Student: The target is a DUF4326 domain-containing protein from Rhodobacterales, with this sequence: MTPRRIHWTRFEGKLPAGAKSIARPSRWGNPFRIGDPHPDHGHPMTRDDVVDLFADWIGRPEQQALRSLARPALAGHDLACSCPDGARCHGDGWLALLAAPDDGA

The starting minibinder is: SLLSLVRELFSIFKRHGFDDEEVDESGRKYEREVREMLRSHGRRELARKLSKKMVNLVERRLEEEENVDESFYREMRSLLRRLKRYHKNQ

Computed backbone of the complex, before any changes:
Amino acid sequence: MTPRRIHWTRFEGKLPAGAKSIARPSRWGNPFRIGDPHPDHGHPMTRDDVVDLFADWIGRPEQQALRSLARPALAGHDLACSCPDGARCHGDGWLALLAAPDDGA
Amino acid sequence: SLLSLVRELFSIFKRHGFDDEEVDESGRKYEREVREMLRSHGRRELARKLSKKMVNLVERRLEEEENVDESFYREMRSLLRRLKRYHKNQ
Repeated sequence: MTPRRIHWTRFEGKLPAGAKSIARPSRWGNPFRIGDPHPDHGHPMTRDDVVDLFADWIGRPEQQALRSLARPALAGHDLACSCPDGARCHGDGWLALLAAPDDGA
Repeated sequence: SLLSLVRELFSIFKRHGFDDEEVDESGRKYEREVREMLRSHGRRELARKLSKKMVNLVERRLEEEENVDESFYREMRSLLRRLKRYHKNQ
């Protein structure tokens, strides 16, 4: 069973069994918001921007503690957020990270 | 009124860091349900159903939300008491 990113909102009822929410205000949420100024370029960020920035940001050394907390909490679980099915999402970054070997070994 | 309770509920979520798009979309859906209820000949039954849905939502958020400050819990408990009172009177 390969974990997937699934669509769910807190207003649609109970979180599916075995899933973990990564939507704000969860600590697993994306700190980059669509529409905010891009940290490097200044333009309003698109969905692609916030997803790309998250994937880079979560892999940085400064986020090692967050990754260490995330692995036991999220690894092996479907990851739920409010993004439409098929849309890019910061959950893609979590799934890629959690599929790779633990960097704390 | 139920509409004011809906508005207060989604205002709490918005103030406490929930995703704007999710809160705004769901808030509009709940307000639409209230307006449809107010136009309905079965208003009492719809009010009971909708207020119960809101009670269940608030109870779940109080139980499941993390990484929110204490004021969120305080505001939601206060709203929950008023929602339950409204529901009981339907």

Tutor: Every structure and binding effect we discuss is inferred by computation rather than observed.

Student: Binder Phe18 lies against target Arg10 and Pro25, and binder Val23 against target Phe11. Would F18I+V23I tighten or loosen the grip?

Tutor: Loosen it, by prediction, and the binder can no longer be placed reliably. Isoleucine may lack the flat face that suits arginine and proline, though either change could be responsible.

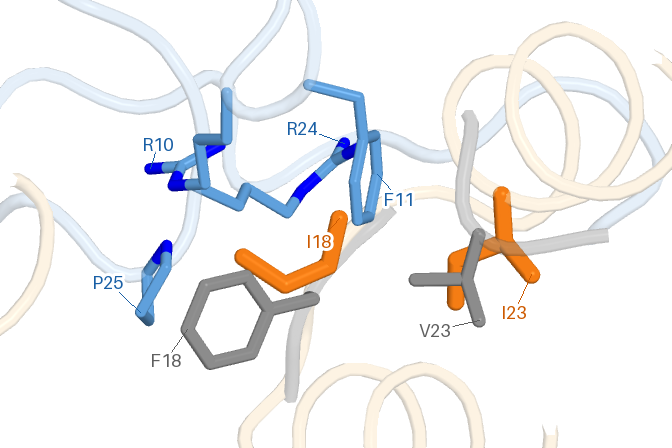
F18I+V23I near target Arg10, Phe11, Arg24 and Pro25, with old side chains gray, new ones orange and target residues blue. In every panel, a dashed line is a polar contact in that particular model; only those that persist from model to model count as bonds in the text.

Student: Binder Phe10 and Phe13 both press on target Phe11, while binder Asp20 grazes target Arg33. Is F10H+F13L+D20E expected to increase affinity?

Tutor: No; a decrease is expected, and the docking becomes uncertain. Replacing two phenylalanines may spoil the nonpolar pocket around target Phe11.

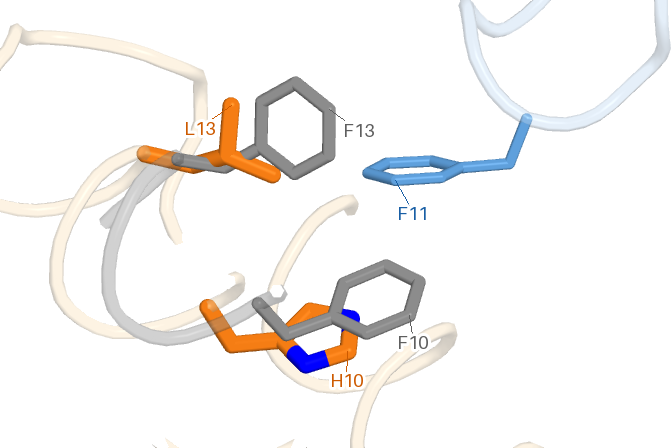
F10H and F13L beside target Phe11.

Student: Binder Tyr30 just brushes target Phe11. How does Y30W compare with the starting design?

Tutor: It is predicted to outperform it, and becomes the template. Trp30 also only brushes that ring, but hydrogen bonds appear from binder Gly17's backbone to target Arg33, and from binder Asp19 to target Arg24's backbone. The larger ring may subtly reseat the binder.

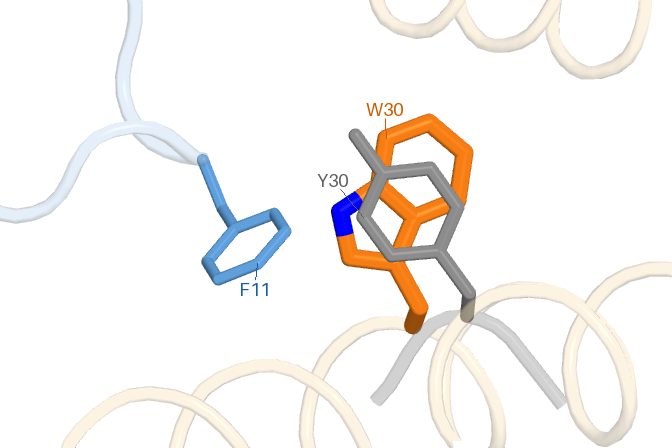
Y30W beside target Phe11.

Student: Binder Asp20 skims target Arg33, while binder Glu21 and Glu65 form salt bridges with target Arg47 and Arg10. What's the binding outcome of D20T+E21Q+E65W?

Tutor: A large predicted reduction, with no dependable placement. Removing three negative charges facing arginines probably sacrifices electrostatic attraction.

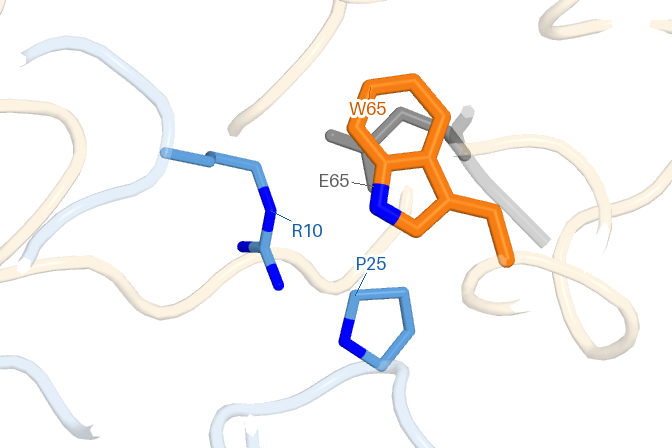
E65W near target Arg10 and Pro25.

Student: Binder Glu25 sits near a like charge, target Glu12. Which way does binding move with E25L?

Tutor: Sharply downward in the model, and the binding position becomes unclear. Relieving repulsion ought to help, so the contacts don't explain this.

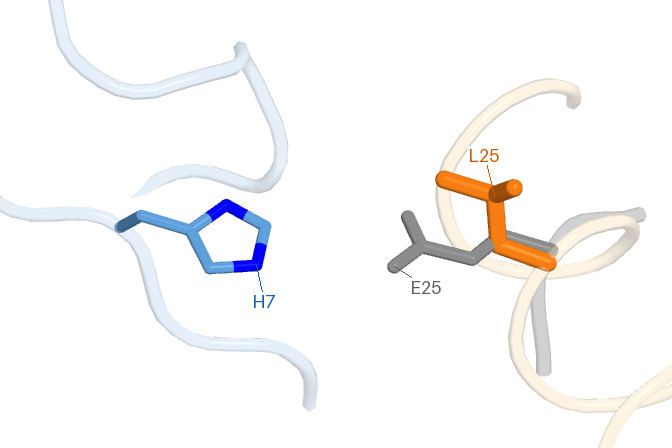
E25L near target His7, with the variant overlaid on the earlier design's pose.

Student: Binder Phe10 meets target Phe11, and binder Glu21 pairs with target Arg47. Binder Glu22 touches target Thr9, Phe11 and Ser82, and holds target Arg10 by a salt bridge and backbone hydrogen bond. Does F10V+E21L+E22L strengthen or weaken the complex?

Tutor: It is predicted to weaken it greatly, leaving no credible arrangement. Leucines cannot make those polar links, and valine probably underfills the pocket.

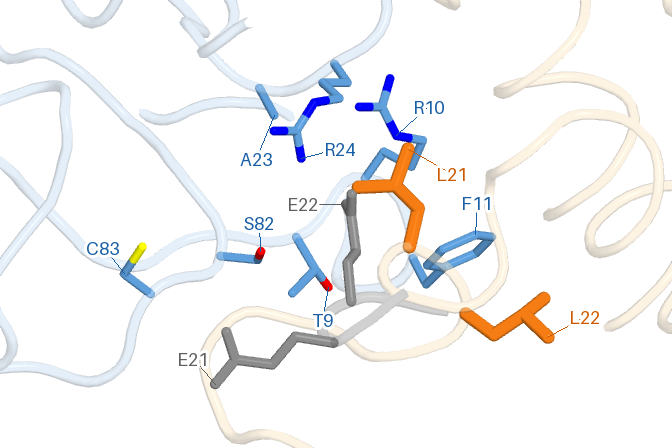
E21L and E22L near target Thr9, Arg10, Phe11, Arg24 and Ser82, overlaid on the earlier pose.

Student: Besides that same Glu22, binder Lys29 grazes target Glu12, and binder Arg61 rests against the like-charged target Arg10. Would E22D+K29R+R61G tighten or loosen the grip?

Tutor: Tighten it greatly, the model says, so this becomes the template. Asp22 hydrogen-bonds to target Thr9, keeping Phe11 and Ser82 but releasing Arg10. Arg29 skims target Phe11 and Glu12, and Gly61 makes no lasting contact. Binder Phe13 and Arg60 now engage target Arg10, and binder Asp20 pairs with target Arg33. Removing repulsion may let Arg10 settle, but no single change can take the credit.

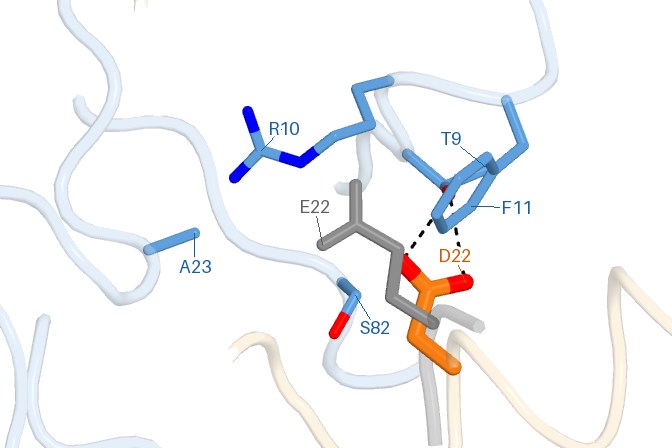
E22D among target Thr9, Arg10, Phe11, Ala23 and Ser82.

Student: Binder Phe10 contacts target Phe11, binder Arg29 skims target Phe11 and Glu12, and binder Val68 rests on target Pro25. Is F10I+R29L+V68I expected to increase affinity?

Tutor: No; a large decrease is expected, with the docking unresolved. Losing a ring and a positive charge could both matter.

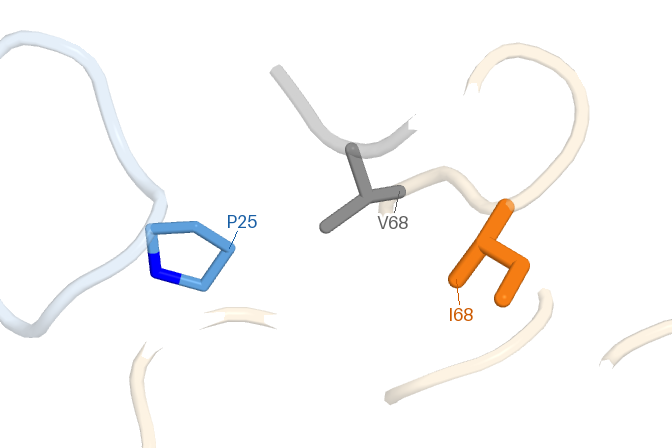
V68I beside target Pro25, overlaid on the earlier pose.

Student: Binder Phe13 touches target Arg10 and Phe11, binder Glu65 pairs with that arginine, and binder Glu66 grazes target Pro25. How does F13I+E65K+E66M compare with the template?

Tutor: It is predicted to underperform badly and finds no convincing position. Lysine would turn attraction to target Arg10 into repulsion, and isoleucine may cover it poorly.

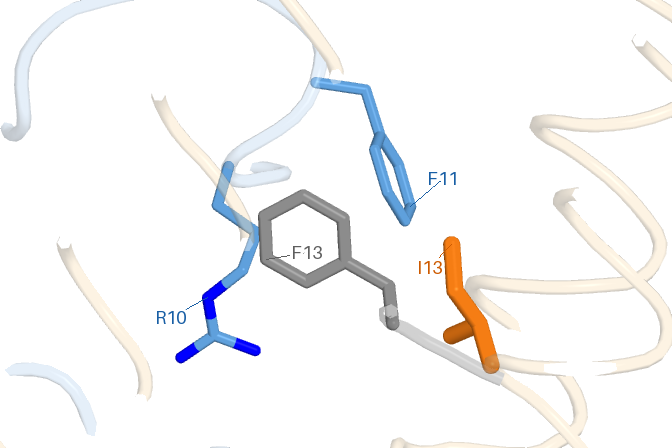
F13I beside target Arg10 and Phe11.

Student: Binder Phe13 spans target Arg10 and Phe11, and binder Asp22 hydrogen-bonds to target Thr9. What's the outcome of F13Y+D22E?

Tutor: A predicted reduction. Tyr13 keeps both contacts, while Glu22 trades the Thr9 bond for its former links to target Arg10. The shorter acid may fit better, or tyrosine's hydroxyl may be awkward to bury.

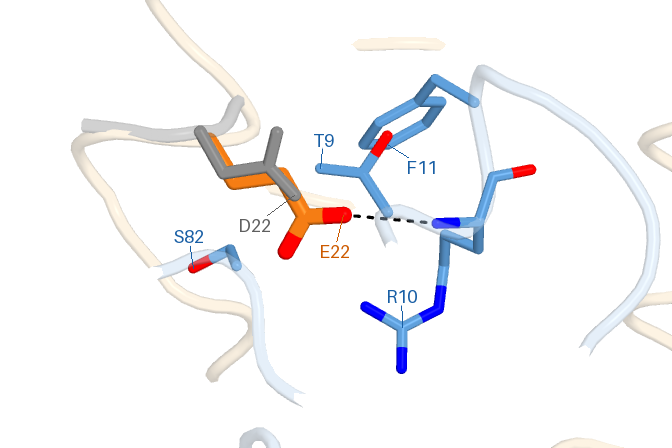
D22E among target Thr9, Arg10, Phe11 and Ser82.

Student: Binder Asp22 also nestles against target Phe11 and Ser82. Which way does binding move with D22F?

Tutor: Steeply downward, by prediction, with no trustworthy docking. A bulky ring probably crowds this polar spot, and it cannot replace the hydrogen bond to target Thr9.

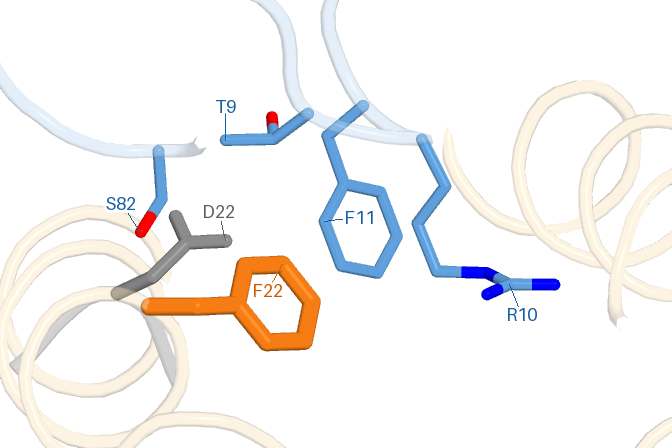
D22F among target Thr9, Arg10, Phe11 and Ser82.

Student: Binder Phe10 leans on target Phe11. Does F10T strengthen or weaken the complex?

Tutor: It weakens it greatly in the model. Thr10 still reaches that ring, but binder Phe13 loses target Arg10, and binder Asp20 loses target Arg33. Binder Asp22 swaps its Thr9 hydrogen bond for a salt bridge to target Arg10. The large phenylalanine seems to keep the whole pocket aligned.

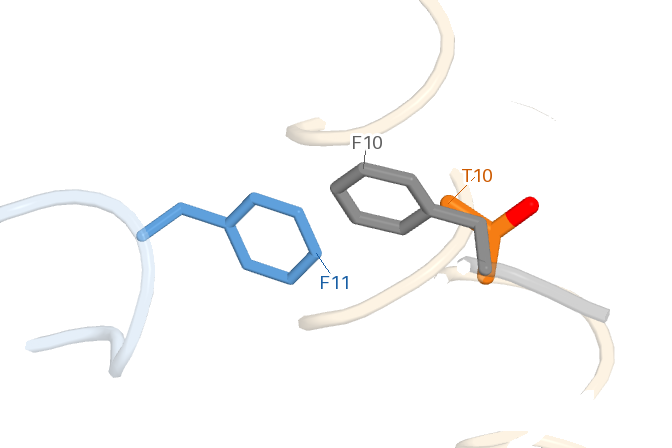
F10T beside target Phe11.

Student: Binder Ser26 touches target Phe11, and binder Asn67 hydrogen-bonds to target Pro25's backbone. Would S26P+N67F tighten or loosen the grip?

Tutor: Loosen it considerably, as modelled. Pro26 keeps its contact, while Phe67 lies on target Ser26, Arg27 and Trp28 without the hydrogen bond. Binder Glu21 also loses target Arg47. Proline may distort the second helix, and added packing may not repay the lost bond.

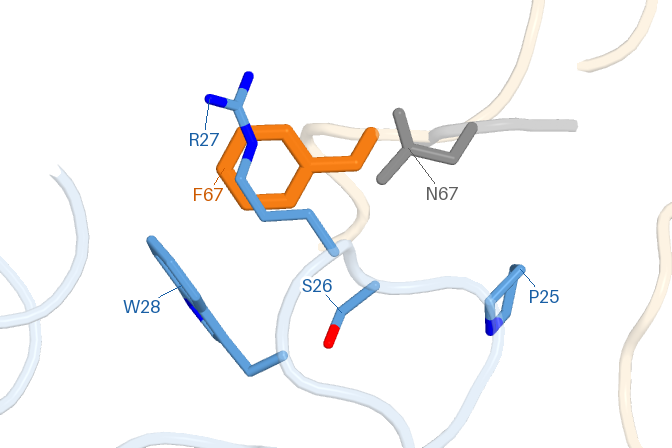
N67F beside target Pro25, Ser26, Arg27 and Trp28.

Student: Binder Glu21 pairs with target Arg47. Binder Arg60 hydrogen-bonds to target Arg10's backbone and lies along target Gly13 and Lys14. Is E21Y+R60K expected to increase affinity?

Tutor: No; a large decrease is expected. Neither new residue keeps hold of the target, and binder Asp19 loses its salt bridge to target Arg24. Lysine preserves the charge but perhaps lacks arginine's reach and hydrogen-bonding geometry.

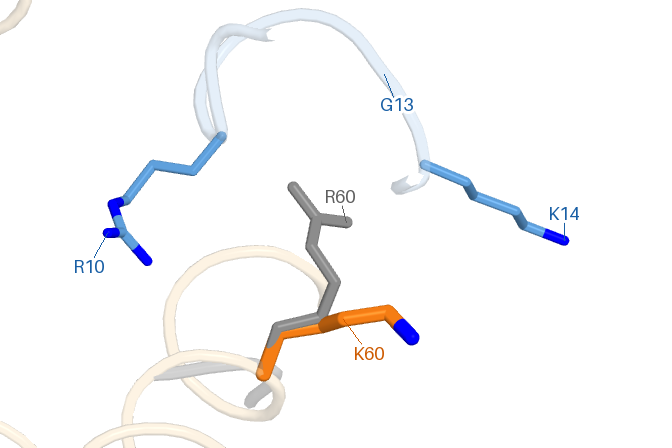
R60K near target Arg10, Gly13 and Lys14.

Student: Binder Arg29 skims target Phe11 and Glu12, binder Trp30 now rests on that phenylalanine, and binder Glu66 grazes target Pro25. How does R29L+W30D+E66Q compare with the template?

Tutor: It is predicted to fall far short, with its placement in doubt. Aspartate may be the main problem, putting a charge where a broad ring covered target Phe11.

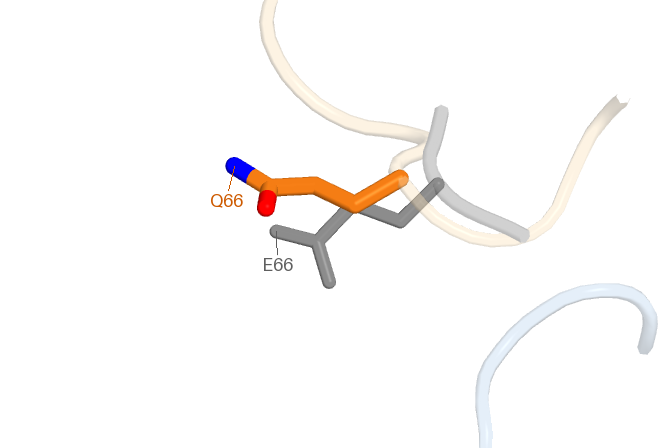
E66Q overlaid on the earlier pose, with no target residue near enough to draw.

Student: Binder Val55 has no consistent target contact, and binder Glu66 only brushes target Pro25. What's the outcome of V55I+E66D?

Tutor: A predicted improvement, making this the template. Neither new residue holds the target, and binder Gly17 loses its hydrogen bond to target Arg33, so the contacts don't explain the gain.

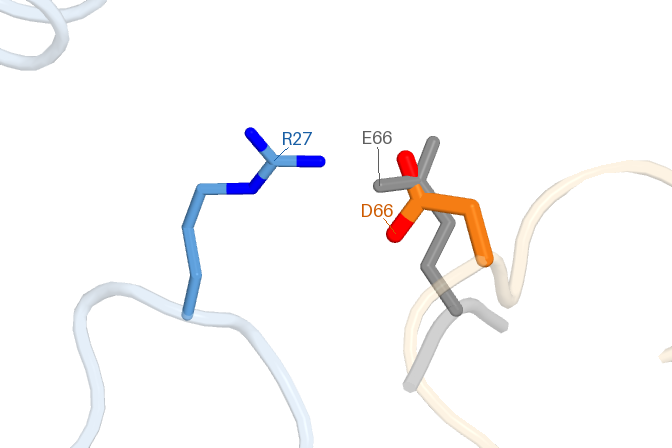
E66D near target Arg27.

Student: Binder Glu21 now only grazes target Arg47, while binder Asn67 bonds to target Pro25's backbone and touches target Ser26. Which way does binding move with E21D+N67Y?

Tutor: Far downward, by prediction. Asp21 loses touch with the target. Tyr67 lies against target Pro25 and Ser26 and hydrogen-bonds to target Arg10 instead. As with phenylalanine here, losing the backbone bond may hurt, though neither change is tested alone.

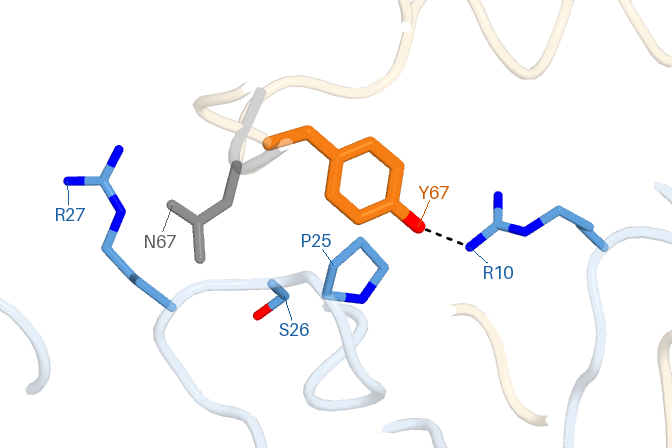
N67Y among target Arg10, Pro25, Ser26 and Arg27.

Student: Which design comes out best overall?

Tutor: The one carrying E22D+K29R+Y30W+V55I+R61G+E66D, predicted to bind far better than the start: SLLSLVRELFSIFKRHGFDDEDVDESGRRWEREVREMLRSHGRRELARKLSKKMINLVERGLEEEDNVDESFYREMRSLLRRLKRYHKNQ

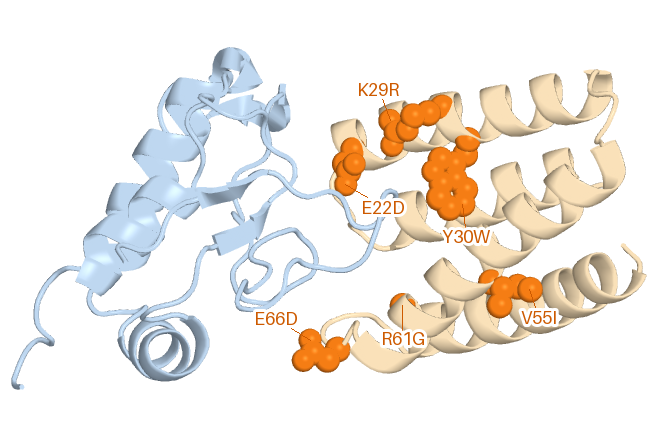
The final complex, with the target pale blue, the binder pale orange and side chains that differ from the start as orange spheres.

Student: What does this target want from a binder?

Tutor: The predictions favor a mostly nonpolar pocket around target Phe11, built from binder Phe10, Phe13, Val23, Ser26, Trp30 and Leu57. Single changes support large rings at positions 10 and 30. Binder Phe18 and Val68 cover target Pro25.

Around that core, they favor complementary charges: binder Asp19 with target Arg24, binder Glu65 with target Arg10, and binder Arg29 with target Glu12. Hydrogen bonds run from binder Asp22 to target Thr9, and from binder Trp30, Arg60 and Asn67 to the backbones of target Phe11, Arg10 and Pro25, respectively.

They disfavor shrinking Phe10, a bulky ring at position 22 and leucine in place of Glu25. Less certainly, since those changes come in groups, they argue against stripping acids that face target arginines, positive charges at 61 or 65, and aromatic rings at 67.